Designing a minibinder for an alphaproteobacterial protein-tyrosine-phosphatase

Target: MSGSGTSMLSVLFVCTGNICRSPMAEGMLRAQADLWGVGDRLSVDSAGMTRWHEGEEPTPEGQIAAATRGYFIGDLRSRPVTSADFDNFDWIICMTREHQRALRERRRSADQAQILLATAFSPYLGTIDIDDPWGLGQAAYDRALDQLEQCCADILVRVRASVAA

Starting binder: QNESKLLKALAKLNQYARYVRKKNGGSLPPELQEKLKKIQEKYQKKLKEADKEKDYDKYEEKIAEIYLEQFEEYAKAVLEAKKQ

This is the structural model for those sequences.
């Protein structure tokens, strides 16, 4: 009668430094999943291709832009992608083709993670890469958030289908 | 400055939200999230009205004030949920 035995899905967002795009995506997907009623079935994290910003919070511009949309990401801290991530996450979702290629080169054949491009979930956006907004002002952050918000909605369509099966 | 005030308001908001998430199994309650969305929609309308301002300095002041009001209203909503 009550809902035990439901499947869980784990998602890792990846960008270069884990201080702009990927923490915004993490906050968005988590919040949208809660609103859609599937938050209990989804684990979300984010990481960076580099360790340059390890331990840093998201950029001030990213925190402000996310907060105007109701996403509160100030508790998130940057970390590098590790080899364990390729086994611990079902989907590793990255922002650019360069990220995807680099992650696929690091993934071993026995690893379970699928390496997916965020915009592949939303092909109608007409863009392939979600560009780095760092240093380009609030409008660039808002544009990245527009793209990621749509990608997260479409990711959730697949999450809902995946965990219902 | 205005950015500093916004970041301070965000720090409080993040603190309240962290507590609510821990109390609610890692996520914000759906009712709170719907309230936050309605607040966001209200302030999106204010931001669009501010686009009519042609003086750039006055425009920047209006935008900063709208964001600060928005963050304060968010904080009230999250604080109310924290008390429950």
């Amino acid at each position: 009668m009550s809902g035990s035995g439901t499947s869980m899905l784990s998602v890792l967002f990846v960008c270069t430094g884990n201080i702009c795009r990927s923490p915004m995506a993490e906050g968005m997907l988590r919040a949208q999943a809660d609103l859609w009623g599937v938050g209990d079935r989804l684990s979300v994290d984010s990481a960076g291709m580099t360790r340059w910003h390890e331990g840093e919070e998201p950029t001030p511009e990213g925190q402000i832009a996310a907060a105007t949309r109701g996403y509160f990401i100030g508790d998130l801290r940057s970390r590098p992608v590790t080899s364990a991530d390729f086994d611990n996450f079902d989907w590793i979702i990255c922002m650019t083709r360069e990220h995807q290629r680099a992650l696929r080169e690091r993934r071993r054949s026995a690893d379970q993670a699928q390496i997916l491009l965020a915009t592949a979930f939303s092909p109608y956006l007409g863009t392939i890469d979600i560009d780095d907004p760092w240093g380009l002002g609030q409008a660039a952050y808002d544009r990245a958030l527009d793209q990621l918000e749509q990608c997260c909605a479409d990711i959730l369509v697949r999450v809902r289908a995946s965990v219902a099966a | 400055q205005n950015e500093s005030k916004l970041l301070k308001a965000l720090a409080k908001l993040n603190q309240y939200a962290r507590y609510v998430r821990k109390k609610n199994g890692g996520s914000l309650p759906p009712e709170l999230q719907e309230k936050l969305k309605k607040i966001q929609e209200k302030y999106q309308k204010k931001l669009k009205e501010a686009d009519k301002e042609k003086d750039y300095d006055k425009y920047e002041e209006k935008i900063a004030e709208i964001y600060l009001e928005q963050f304060e209203e968010y904080a009230k909503a999250v604080l109310e949920a924290k008390k429950q």

All structures and binding effects described here are computer predictions, not measurements.

1. What does Q40R do to the starting binder, our first parent? Q40, in helix 2, rests against target R69. The edit is expected to enhance affinity greatly. R40 stays against R69 and adds a salt bridge to target E149, which probably outweighs having like charges side by side. This mutant becomes the parent.

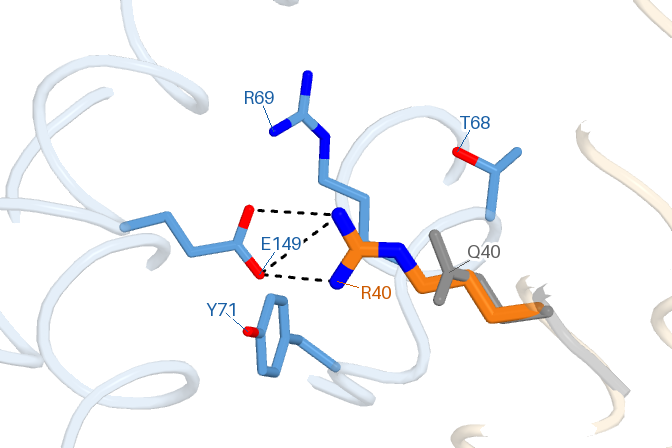
Q40R near target T68, R69, Y71 and E149, with the old side chain gray, the new one orange and target residues blue. The close-ups each come from a single predicted structure, whose polar contacts are dashed; a bond that most other predictions lack is treated as absent in the text.

2. How do L13V and Y67R fare together? L13 in helix 1 touches target F72, and Y67 in helix 3 lies against target I64 and T68. Affinity is expected to rise. V13 retains F72, R67 retains T68, and binder E3 now reaches target P60. These contacts offer no clear explanation or way to divide the credit. Both edits carry forward.

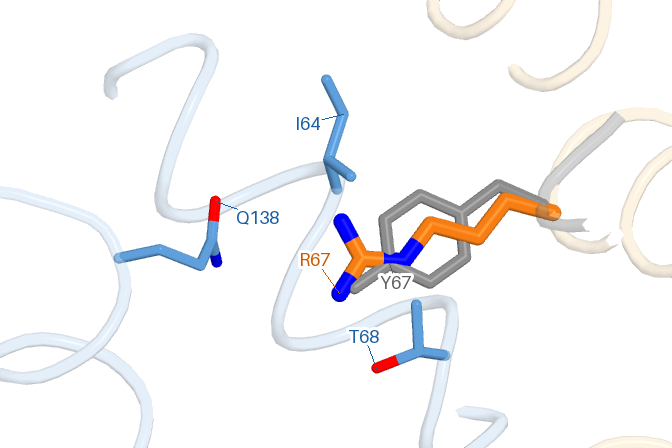
Y67R with target I64, T68 and Q138.

3. What follows from R21K with Q70I? R21 in helix 1 grazes target F72, while Q70 in helix 3 hydrogen-bonds to the backbone of target T68. The pair is expected to reduce affinity sharply. K21 bonds to the target's G70 backbone, and I70 makes only faint contact. The binder shifts, pulling its L6 and L7 off target I64 and its V13 off F72. That lost nonpolar contact may be the cost. The parent stays.

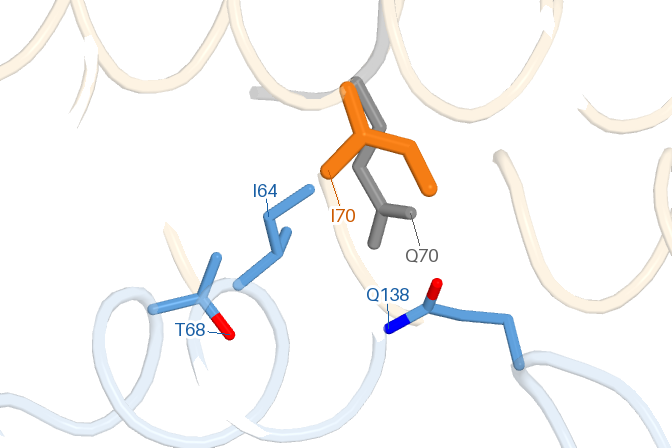
Q70I with target I64, T68 and Q138, the parent superimposed on the mutant's pose.

4. And if R21K is paired with Q33F? Besides R21's light touch on target F72, this involves Q33 in helix 2, which meets target A31, D34 and L35 and hydrogen-bonds to D34. A large drop in affinity is expected, so neither edit is kept. K21 bonds to the F72 backbone and forms a salt bridge with target D75. F33 touches A31 and L35 but gives up D34, and helix 1 loses contact with target P60 and A67. Either loss could contribute.

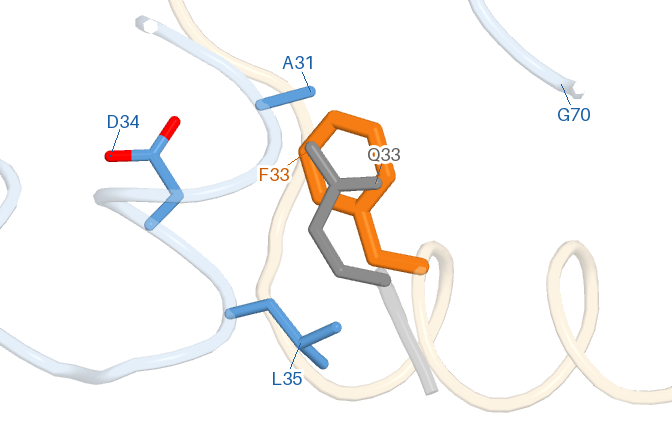
Q33F with target A31, D34, L35 and G70.

5. What does Q33F do alone? It replaces the same glutamine, the hydrogen-bond partner of target D34. This too is expected to reduce affinity greatly, and the parent is unchanged. F33 still touches target A31, D34 and L35, but cannot make the bond. In this parent, the ring apparently gains nothing to compensate.

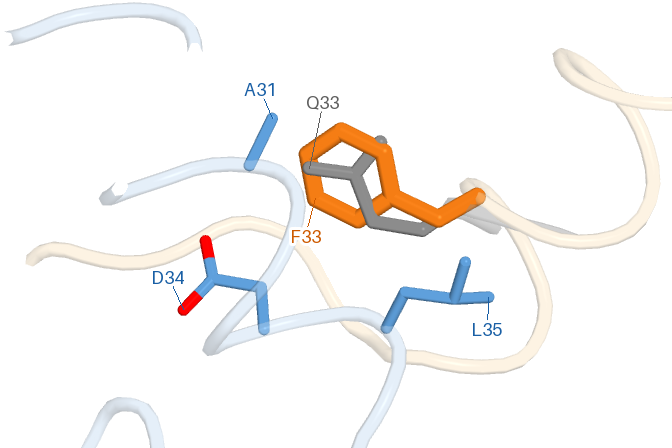
Q33F on its own, with target A31, D34 and L35.

6. How does the binder respond to E3K and G25W? E3 in helix 1 touches target P60 near the like-charged E61, while loop residue G25 has no lasting target contact. Expected affinity falls steeply, and the mutant is set aside. Neither new residue holds on to the target. Binder R18 loses its salt bridge to target D75, and binder L7 leaves target I64, so the harm may be indirect.

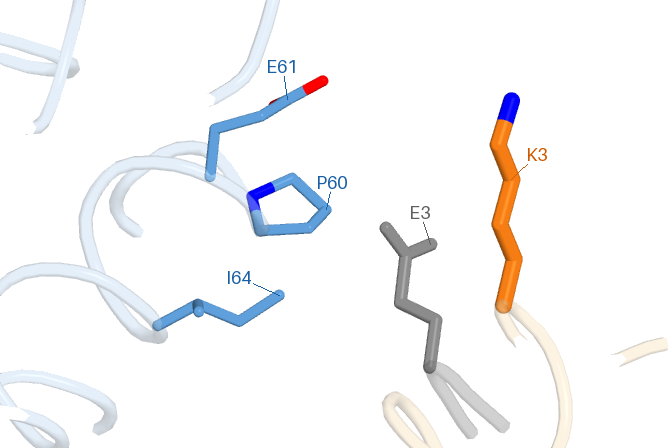
E3K with target P60, E61 and I64.

7. What comes of R18K, Q33N, R40Q and R67Y? R18 and R40 form salt bridges with target D75 and E149, Q33 bonds to target D34, and R67 touches target T68. The set is expected to reduce affinity and is dropped. Y67 keeps T68, but both salt bridges and the bond from position 33 disappear. Losing E149 plausibly matters, given the first mutant, though no edit is isolated here.

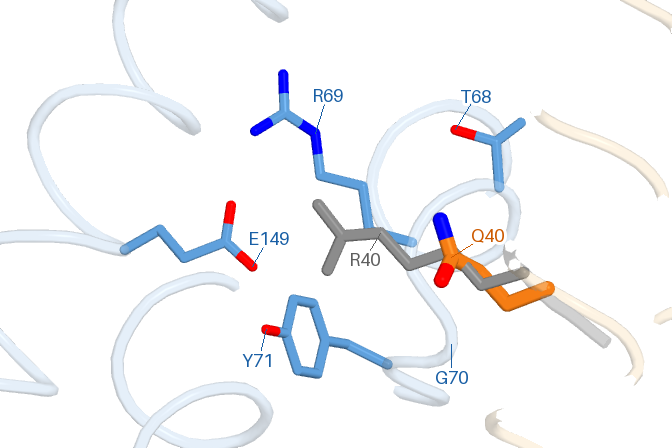
R40Q with target T68, R69, G70, Y71 and E149.

8. What about N14F, L28K, E34W and Y74L? N14 touches target G74 and D75, the backbone of loop residue L28 bonds to target D34, and E34 meets target L35. Y74, in helix 3, bonds to the target backbone at A67 and G70 and leans on G70 and F72. These edits are expected to reduce affinity severely, and the parent stands. The mutant cannot be placed reliably on the target, so contacts cannot explain the result.

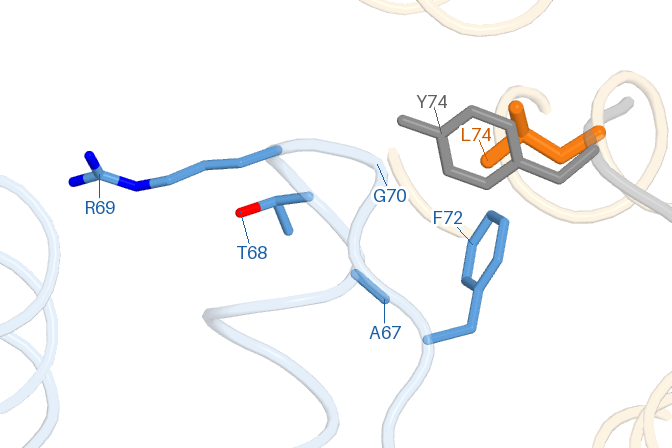
Y74L with target A67, T68, R69, G70 and F72, the mutant overlaid on the parent's pose.

9. Where do L6S, G25Q, L28R and Y74T lead? L6 lies against target I64, G25 has no regular partner, L28 bonds through its backbone to target D34, and Y74 sits by target G70 and F72. Much weaker binding is expected, and nothing is retained. The binding position is again uncertain. Making two leucines polar could remove useful packing, but that is conjecture.

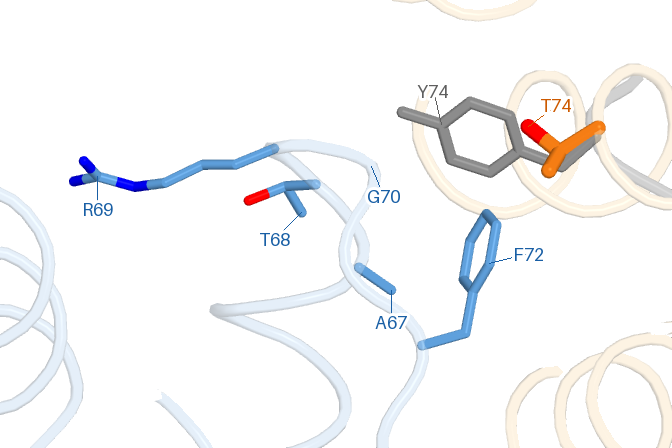
Y74T with target A67, T68, R69, G70 and F72, the mutant overlaid on the parent's pose.

10. What is the effect of R18A, E34K, R67K and Y74K? The old residues engage target D75, L35, T68 and the G70 region, respectively. The combination is expected to cut affinity heavily, leaving the parent in place. No dependable arrangement emerges. Alanine cannot supply R18's salt bridge, but the responsible edits remain unknown.

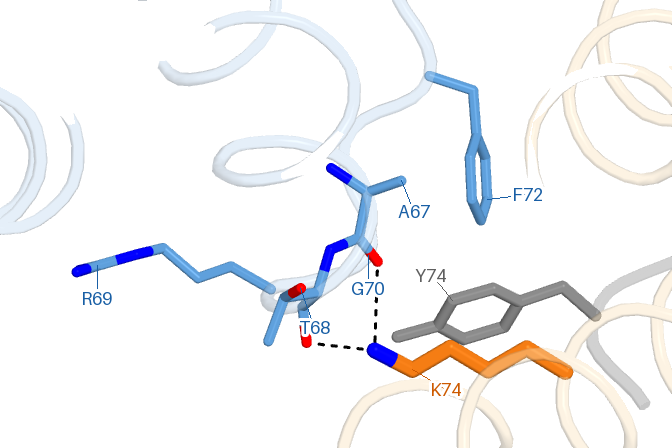
Y74K with target A67, T68, R69, G70 and F72.

11. How do V13L, N14F, Q70M and Y74I act together? V13 touches target F72, N14 touches target G74 and D75, and Q70 and Y74 both bond to the target backbone. A large reduction in affinity is expected, and the edits are discarded. The binder sits differently: L13 leaves the target, F14 meets F72 and G74, M70 meets target I64, and I74 meets target A67. These contacts apparently cannot make up for the arrangement they replace.

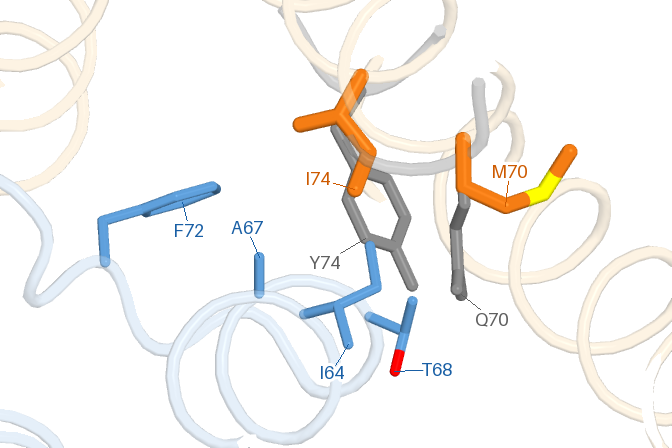
Y74I and Q70M with target I64, A67, T68 and F72, the parent superimposed on the mutant's pose.

12. What happens with L28K, P30G, L36R and F71L? L28's backbone bonds to target D34, and P30 brushes target D34, L35 and G37. L36 touches target F72, while F71 covers target I64, A67 and T68. Affinity is expected to drop substantially, so the parent remains. There is no trustworthy model of the complex. A charge beside F72 or a smaller side chain against I64 might hurt, but neither is tested alone.

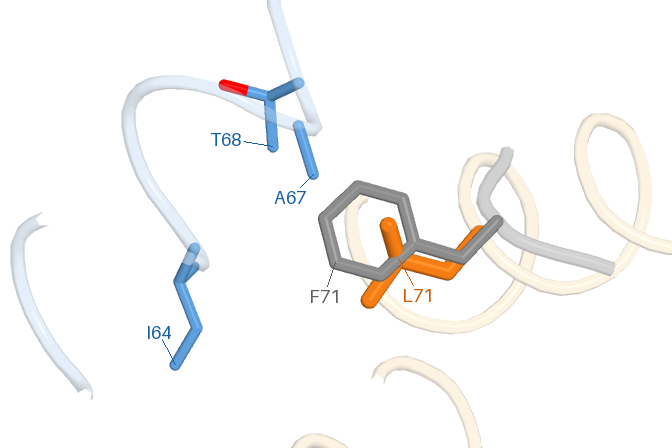
F71L with target I64, A67 and T68.

13. What does R21K do by itself? R21 only skims target F72. The edit is expected to reduce affinity and is not kept. K21 gains a bond to the F72 backbone and a salt bridge to target D75, yet binder E3 and L7 leave target P60, and binder L10 leaves target A67. Those losses also appear in mutant 4, suggesting that the local gain costs packing further along helix 1.

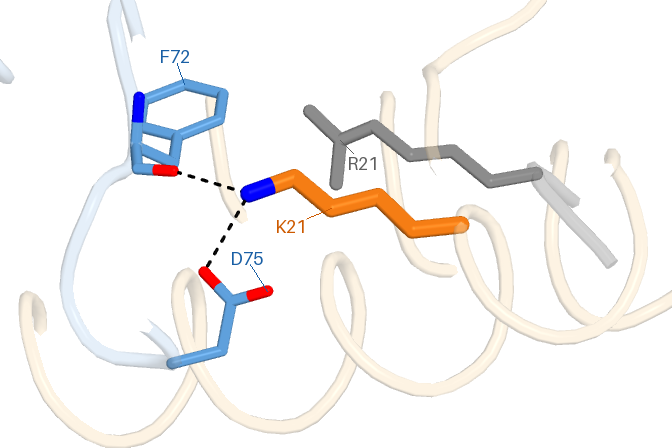
R21K with target F72 and D75.

14. How does a mutant with E3Y, N14Q, R18K and Q33K compare? E3 touches target P60, N14 touches target G74 and D75, R18 pairs with D75, and Q33 bonds to target D34. Lower affinity is expected, and the parent is retained. Y3 meets target I64, Q14 bonds to target Q63 and the G74 backbone, and K33 forms a salt bridge with D34. However, K18 lacks the bridge to D75, and binder L7 and L10 again lose target P60 and A67, perhaps outweighing the gains.

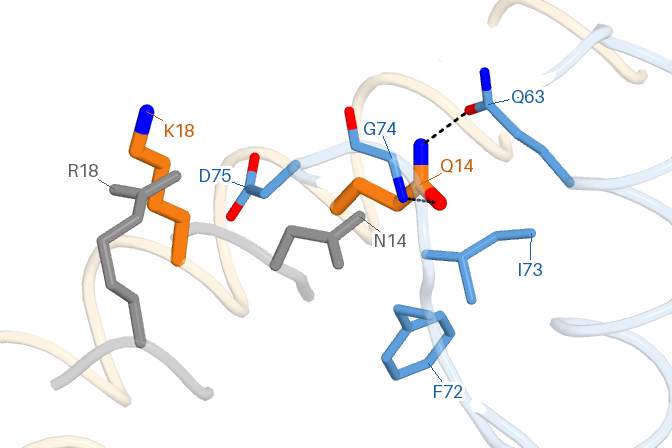
N14Q and R18K with target Q63, F72, I73, G74 and D75.

15. What results from P30V, Q33F, K37Q and Q70I? P30 and K37 lightly touch target L35, Q33 bonds to target D34, and Q70 bonds to the target's T68 backbone. Together they are expected to enhance affinity, giving a new parent. V30 settles against D34 and L35, F33 touches target A31, L35 and Y71, Q37 bonds to the target's R69 backbone, and I70 just grazes T68. Q33F is unfavorable alone, so its new neighbors may let the ring fit better, although no single edit can claim the gain.

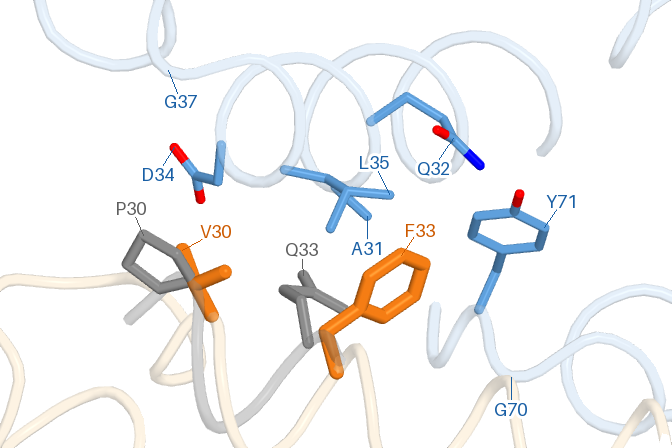
Q33F and P30V with target A31, Q32, D34, L35, G37, G70 and Y71.

16. What does Y74Q change? In this parent, Y74 bonds to the target backbone at T68 and G70 and rests on G70 and F72. Affinity is expected to stay about the same, and the parent keeps its tyrosine. Q74 bonds to the target's A67 backbone and still touches F72, so the ring seems dispensable here. The earlier losses involving position 74 all include other edits and cannot be pinned on it.

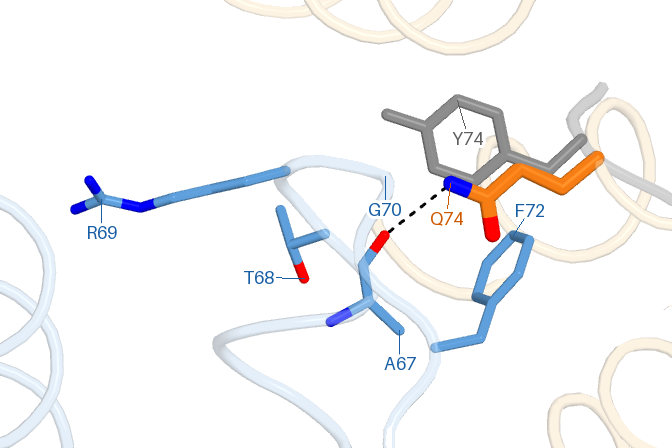
Y74Q with target A67, T68, R69, G70 and F72.

The best design is mutant 15, carrying L13V, P30V, Q33F, K37Q, Q40R, Y67R and Q70I. Its interface is confidently modelled, and it is expected to bind far more tightly than the starting binder.

Final binder: QNESKLLKALAKVNQYARYVRKKNGGSLPVELFEKLQKIREKYQKKLKEADKEKDYDKYEEKIAEIRLEIFEEYAKAVLEAKKQ

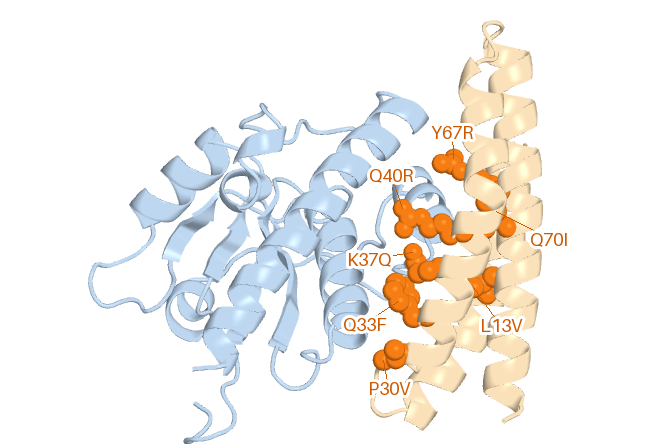
The final complex, with the target pale blue, the binder pale orange and side chains that differ from the start as orange spheres.

What does this target want from a binder? The predictions favor broad nonpolar contact: binder L6, L7, L10 and F71 over the target's P60–T68 stretch, and binder V13, L28 and L36 around target F72. They favor arginines near target acids, most clearly R40 by E149, with R18 by D75 and R67 by D142 also in the final interface. Binder Q37 and Y74 supply hydrogen bonds to the target backbone, and glutamine serves about equally at 74. Near target A31 and L35, phenylalanine at binder position 33 is favored only in company with V30, Q37 and I70, among the variants tried.

The predictions argue against Q33F alone, against lysine at binder position 21, and against combinations that give up the arginines' salt bridges or gain polar contacts while loosening the packing of helix 1.